The target was a MOSC domain-containing protein from Pseudomonadota.

Target sequence: MPQATPETLALALPHVLAAPKDDAPIHTLCFRKGFGKRDFRESLTLTVAEGVPGERWMKHPWMKLADGSPDPRIQISILGSRVVEAVVTEPEMIHPGDTIVADMDFSEENLPVGTRLRIGTAVVEVSDLWNDACVKWKKRYGKPAFDWVRAPGHPELRLRGVLCRIVEDGEVTVADRIRKI

Starting binder sequence: PLPTAADDREKLRRAREREDEMMRRAESPADRRLAQLMLRLVIGNLRARRALRRRSGEATPDDETLFDV

The predicted pose of the binder on its target:
Amino acid sequence: MPQATPETLALALPHVLAAPKDDAPIHTLCFRKGFGKRDFRESLTLTVAEGVPGERWMKHPWMKLADGSPDPRIQISILGSRVVEAVVTEPEMIHPGDTIVADMDFSEENLPVGTRLRIGTAVVEVSDLWNDACVKWKKRYGKPAFDWVRAPGHPELRLRGVLCRIVEDGEVTVADRIRKI
Amino acid sequence: PLPTAADDREKLRRAREREDEMMRRAESPADRRLAQLMLRLVIGNLRARRALRRRSGEATPDDETLFDV
Repeated sequence: MPQATPETLALALPHVLAAPKDDAPIHTLCFRKGFGKRDFRESLTLTVAEGVPGERWMKHPWMKLADGSPDPRIQISILGSRVVEAVVTEPEMIHPGDTIVADMDFSEENLPVGTRLRIGTAVVEVSDLWNDACVKWKKRYGKPAFDWVRAPGHPELRLRGVLCRIVEDGEVTVADRIRKI
Repeated sequence: PLPTAADDREKLRRAREREDEMMRRAESPADRRLAQLMLRLVIGNLRARRALRRRSGEATPDDETLFDV
């Protein structure tokens, strides 16, 4: 089977929940140039005004405010690396391409809405806009992975990660860690 | 049905070939890191599947040499 199965995902869940609660290592940083393009980098600039300058959020936001401007609640996305481990089961699969992939527990219990995170010299805030699995997630990783994110009792675990706004400009490198403040 | 050890051996071969391709095309340290990470992800998945076969009584002798290449 090329995709994760309900059985393998059920076995992965305890490992996902055992991720660090704080002081978490970063695995990847991704500059999202456009549709289907992943530009993995050693560093990113995060700004309150523009998100990651030049990135997809500014140019092609998938959520907008009432005035048509990009919604800052989606400026960056952070996904748990143990979830990536569970759903990327084939060598041909594309990496999810979230702005940051890090080994951290992103559940509501650990990171309530409004929690601020220091990442390098930047600060971000966990938004109230929860990232549910989308059609692309289902196409890339399969129906079991899609259902897993949405299963009863799982939405509060934020298996698809968190969406954050930037509240203090800064630089992030792959050597930086994510810390609660 | 659960994948067999033979299925997983072929997946490991493809994952190593994919890593080699990514390394040849890599233009930065980040590209090389991603290539290595993707292989580790597949290996971790294959280890989890082997553990599942052992736990469910479906292990075969092929599981013993799965990563011997």

All structures and binding effects described here were predicted from modelled interfaces, and none was measured.

## Mutant 1: R18K and N45V

In the starting design, the first reference, Arg18 in binder helix 1 rested against target Pro91. Asn45 in helix 2 touched target Thr89 and hydrogen-bonded to the backbone of Glu85. Together, R18K and N45V sharply lowered predicted affinity. The mutant could not be placed reliably on the target. Valine cannot make the asparagine's hydrogen bond, but the loss could not be assigned to either substitution.

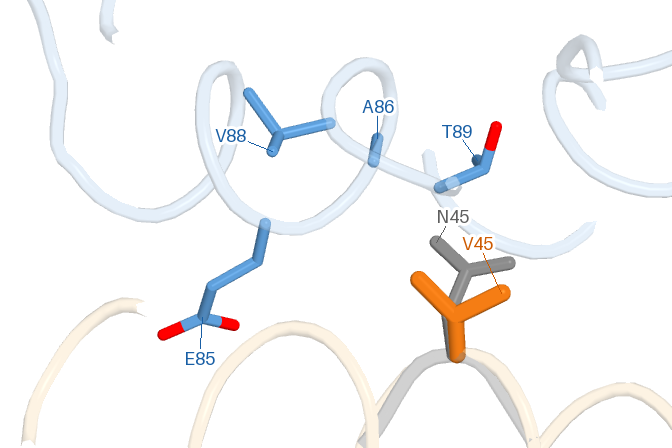
N45V overlaid on the reference pose near target Glu85, Ala86, Val88 and Thr89, with the old side chain gray, the new one orange and target residues blue. Here and below, any dashes link polar atoms that lie close in one sampled model; the text follows the consensus of the predictions, so the two can differ.

## Mutant 2: N45W

N45W alone put tryptophan at the binder position that met target Thr89 and the Glu85 backbone. Compared with the reference, this mutant was predicted to bind far more weakly. Its binding mode was uncertain. The indole ring was probably too large for a site so close to the target's main chain.

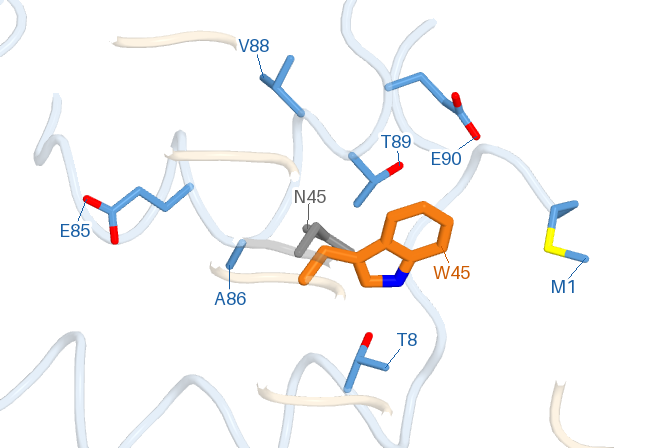
N45W shown with target residues including Thr8, Glu85, Val88 and Thr89.

## Mutant 3: A30R

A30R replaced an alanine early in binder helix 2 that lay against target Phe40, Arg41 and Glu42 and made a backbone hydrogen bond to Glu42. With this substitution, computed binding came out much weaker than for the reference. No dependable complex emerged. Although arginine could in principle pair with Glu42, the close backbone approach probably left it little room.

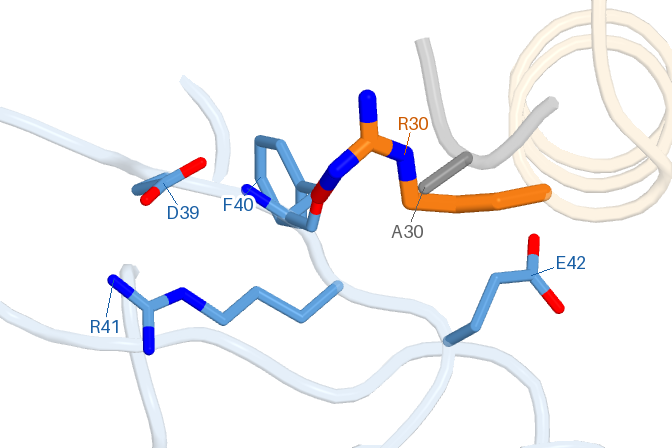
A30R beside target Asp39, Phe40, Arg41 and Glu42.

## Mutant 4: P3L and R14P

Binder Pro3, in the N-terminal loop, had no consistent contact with the target. Arg14 in helix 1 formed salt bridges with target Glu90 and Glu92 and touched Pro91. Carrying P3L and R14P, the binder was expected to fall far short of the reference. The model did not settle on a pose. Proline would remove the charge and disturb the helix, making R14P the likelier cause, though it was not tested alone.

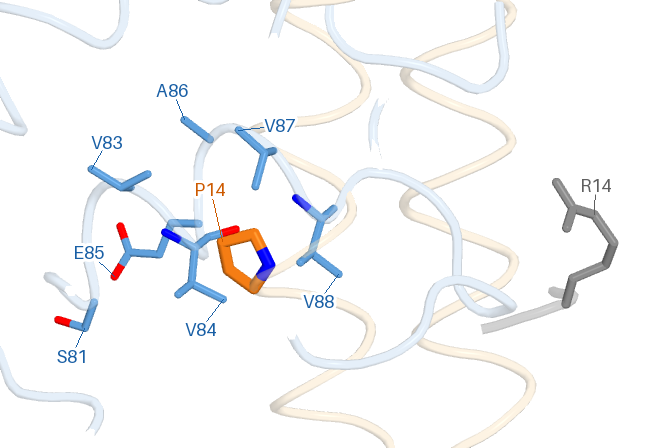
R14P overlaid on the reference pose, with target Ser81 and Val83 through Val88.

## Mutant 5: L41A

L41A shortened a leucine in the middle of binder helix 2 that contacted target Val84, Glu85 and Val88. The substitution raised predicted affinity by a large margin, and the mutant became the reference.

Ala41 still touched Glu85 and Val88. Elsewhere, binder Arg33 reached target Val174, Leu37 reached Val84 and Met38 reached Val88. The smaller side chain may have let the helix settle more snugly against the target. Binder Asn45 lost its hydrogen bond to Glu85, so that bond appeared dispensable.

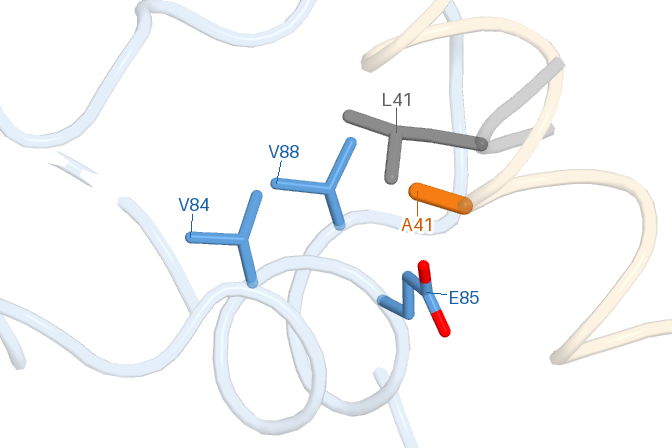
L41A facing target Val84, Glu85 and Val88.

## Mutant 6: V42R

V42R altered the next position in binder helix 2, where valine lay against target Glu90 and Pro91. Set against the new reference, the mutant showed far weaker predicted binding. Its position on the target was unresolved. Despite the nearby glutamate, arginine was probably too long to fit against this loop.

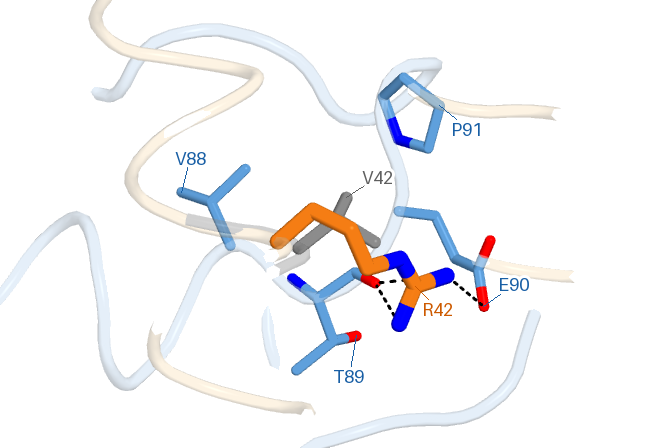
V42R beside target Val88, Thr89, Glu90 and Pro91.

## Mutant 7: M38F

M38F exchanged a flexible helix 2 side chain, in contact with target Val88, for an aromatic ring. With M38F, modelled binding was much weaker than for the reference. Phe38 kept Val88 and also touched target Met93, Ile94 and His95, so the contacts did not explain the loss. One possibility was that the rigid ring fitted this loop only with strain.

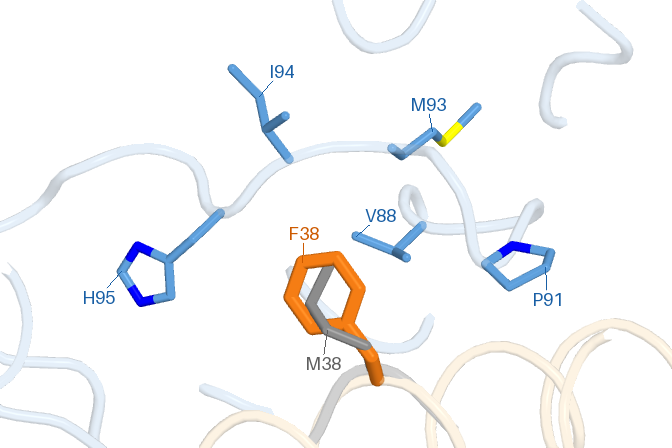
M38F with target Val88, Pro91, Met93, Ile94 and His95.

## Mutant 8: R55Q

R55Q removed a positive charge late in binder helix 2, where arginine only grazed target Leu11. With glutamine there, the binder was expected to track the reference closely. Gln55 made the same marginal contact, suggesting that this peripheral position contributed little. The substitution was not kept.

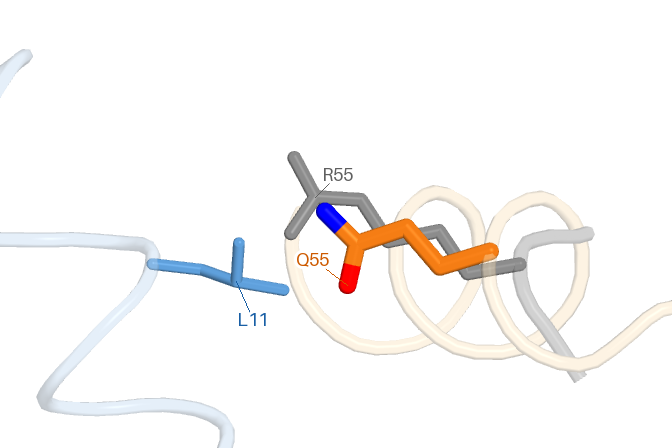
R55Q near target Leu11.

## Mutant 9: A15L and S28L

Binder Ala15 in helix 1 sat against target Pro91, while Ser28, in the loop between the helices, brushed target Glu42. A15L and S28L together greatly reduced predicted affinity. No trustworthy pose was obtained. Leucine could have crowded Pro91, or the loss of serine could have unsettled the start of helix 2, but the two effects were not separated.

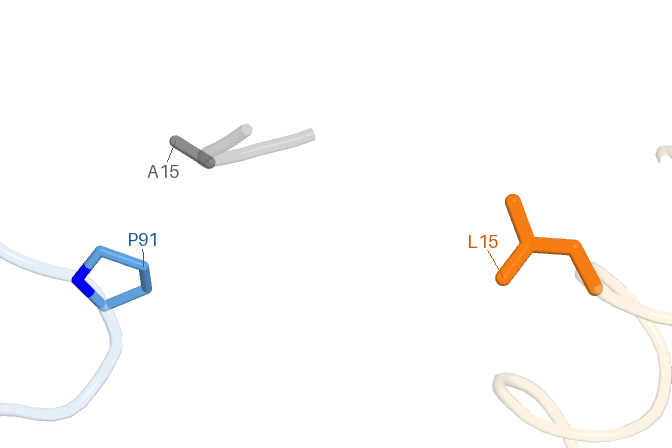
A15L overlaid on the reference pose next to target Pro91.

## Mutant 10: E19R and L37F

Binder Glu19 in helix 1 made no lasting target contact, and Leu37 in helix 2 touched target Val84. Relative to the reference, the mutant with E19R and L37F was predicted to bind more tightly, and both substitutions were carried forward.

Phe37 spread across target His27, Thr28, Ser81, Val84, His95 and Val101, while Arg19 stayed clear of the target. Binder Arg14 regained its contacts with target Glu90, Pro91 and Glu92, whereas Ala15 and Val42 loosened from that loop. The ring seemed to fill a pocket that leucine had left partly empty, although this pair alone could not establish its contribution.

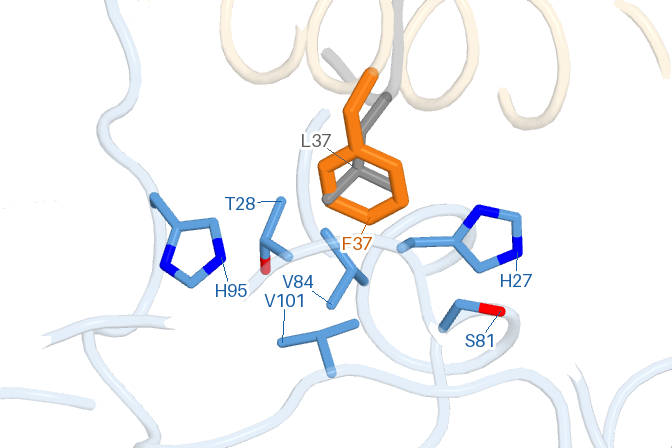
L37F among target His27, Thr28, Ser81, Val84, His95 and Val101.

## Mutant 11: R18K and A30V

Binder Arg18 still touched target Pro91, and Ala30 still lay against target Phe40, Arg41 and Glu42. With R18K and A30V, computed binding came out weaker than for the reference.

Lys18 touched target Pro91 and Glu92, and binder Ala15, Met22 and Met38 also met Pro91, but Arg14 lost its salt bridges. Val30 kept the alanine's neighbours without the backbone hydrogen bond to Glu42. Together with A30R, this suggested that position 30 had little spare room, though R18K may have contributed.

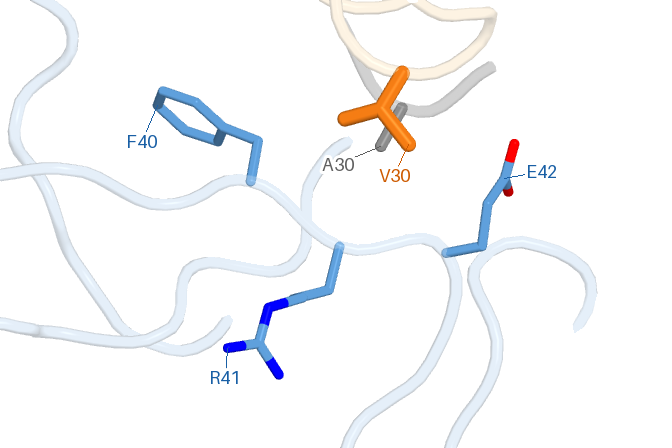
A30V against target Phe40, Arg41 and Glu42.

## Mutant 12: R18P and F37L

R18P replaced the helix 1 arginine beside target Pro91, and F37L replaced the ring in the pocket around target Val84. With both included, the binder was expected to underperform the reference by a wide margin.

Leu37 reached only Val84. Pro18 touched target Pro91 and Glu92, while binder Arg14 again lost its salt bridges. A distorted helix and an underfilled pocket were both plausible causes.

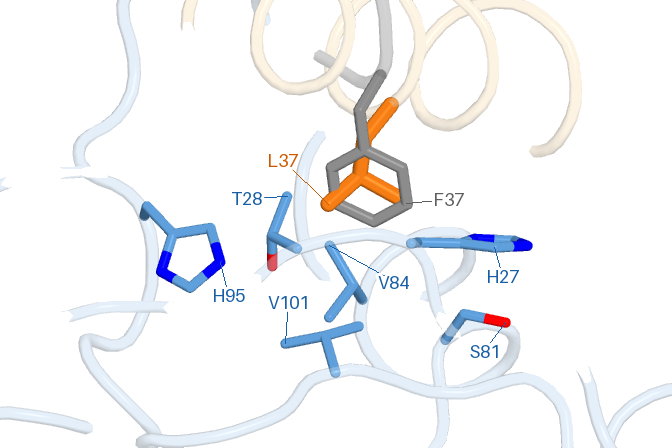
F37L with target His27, Thr28, Ser81, Val84, His95 and Val101.

## Mutant 13: V42S and G44F

In binder helix 2, Val42 now made only glancing contact with target Val88, Glu90 and Pro91, as did Gly44 with target Glu85. V42S and G44F together raised predicted affinity, and this mutant became the reference.

Ser42 nestled against the target loop from Val88 to Pro91, consistent with a small residue fitting where arginine had not. Phe44 covered target Ala12, His15 and Glu85, probably burying surface that glycine had left exposed. In helix 1, Arg18 took over from Arg14 in pairing with target Glu90 and Glu92, and Ala15 returned to Pro91. The share owed to each substitution was unclear from this mutant.

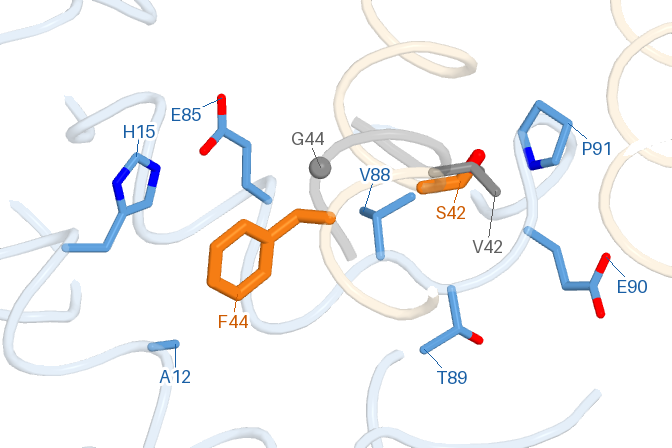
V42S and G44F with target Ala12, His15, Glu85 and Val88 through Pro91.

## Mutant 14: F37L

F37L alone removed the binder ring that contacted target His27, Thr28, Ser81, Val84 and Val101. Compared with the reference, the mutant was predicted to bind more weakly.

Leu37 retained only Val84, and binder Arg18 lost its salt bridge to target Glu90. Binder Arg40 gained a salt bridge to target Glu85, and Ser42 hydrogen-bonded to the backbone of target Thr89 and Glu90, but these apparently did not compensate. This single change supported a contribution from the aromatic ring itself.

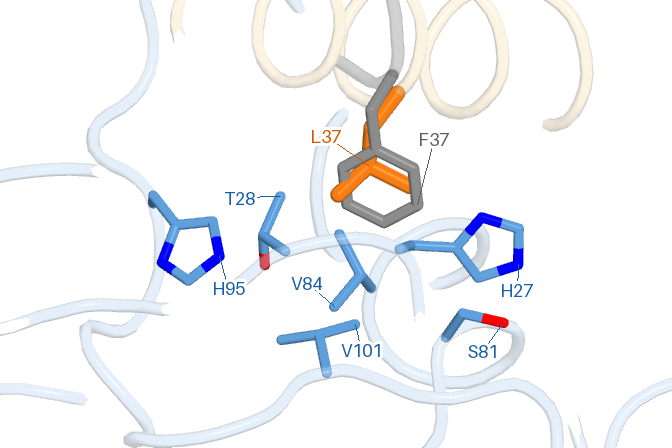
F37L shown beside target His27, Thr28, Ser81, Val84, His95 and Val101.

## Mutant 15: F44G

F44G removed the binder side chain lying over target Ala12, His15 and Glu85, leaving Ser42 in place. With glycine restored, modelled binding came out weaker than for the reference.

Gly44 scarcely reached Glu85. Binder Arg18 lost its salt bridges to target Glu90 and Glu92, and Met22 left Pro91. Phe44 therefore appeared to contribute, probably through its own packing and perhaps by stiffening the helix relative to glycine.

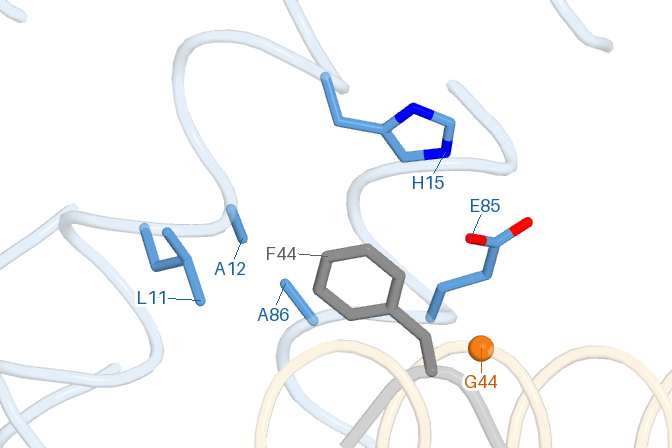
F44G near target Leu11, Ala12, His15, Glu85 and Ala86.

## Final design and target preferences

The best design was mutant 13, carrying E19R, L37F, L41A, V42S and G44F. It had a confidently modelled interface and was predicted to bind far more strongly than the starting design.

Final binder sequence: PLPTAADDREKLRRARERRDEMMRRAESPADRRLAQFMLRASIFNLRARRALRRRSGEATPDDETLFDV

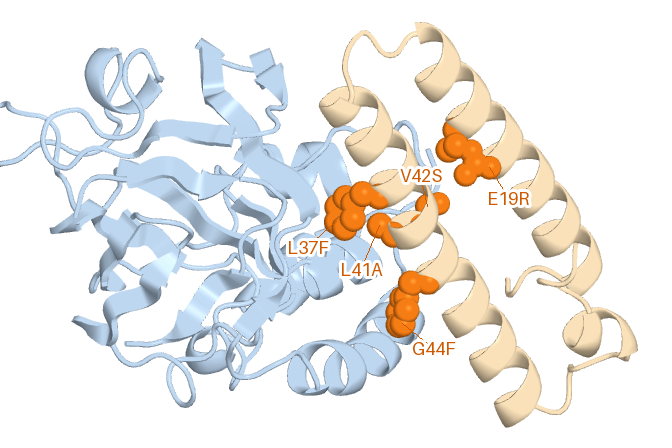
The whole final complex, with the target pale blue, the binder pale orange and side chains that differ from the start as orange spheres.

The predictions favored an interface carried mainly by binder helix 2, with large and small side chains in specific places. Phenylalanine suited position 37, in the pocket formed by target His27, Thr28, Ser81, Val84 and Val101, and position 44, over target Ala12, His15 and Glu85. Small residues were favored where the helix ran close to the target: alanine at 41 against Val84, Glu85 and Val88, alanine at 30 against Phe40 through Glu42, and a compact residue at 42 against Val88 through Pro91.

Around this core, binder Lys11 and Arg18 paired with the acidic target loop bearing Glu90 and Glu92, and binder Arg33 paired with target Glu42. Position 55 tolerated glutamine, and separate benefits from Arg19 and Ser42 were not established.

The predictions argued against arginine at 30 or 42, leucine at 41, phenylalanine in place of Met38 and tryptophan in place of Asn45. Proline in helix 1 also looked unfavorable, although it was only tested alongside other substitutions. Added bulk was favored only where the target appeared to have room for it.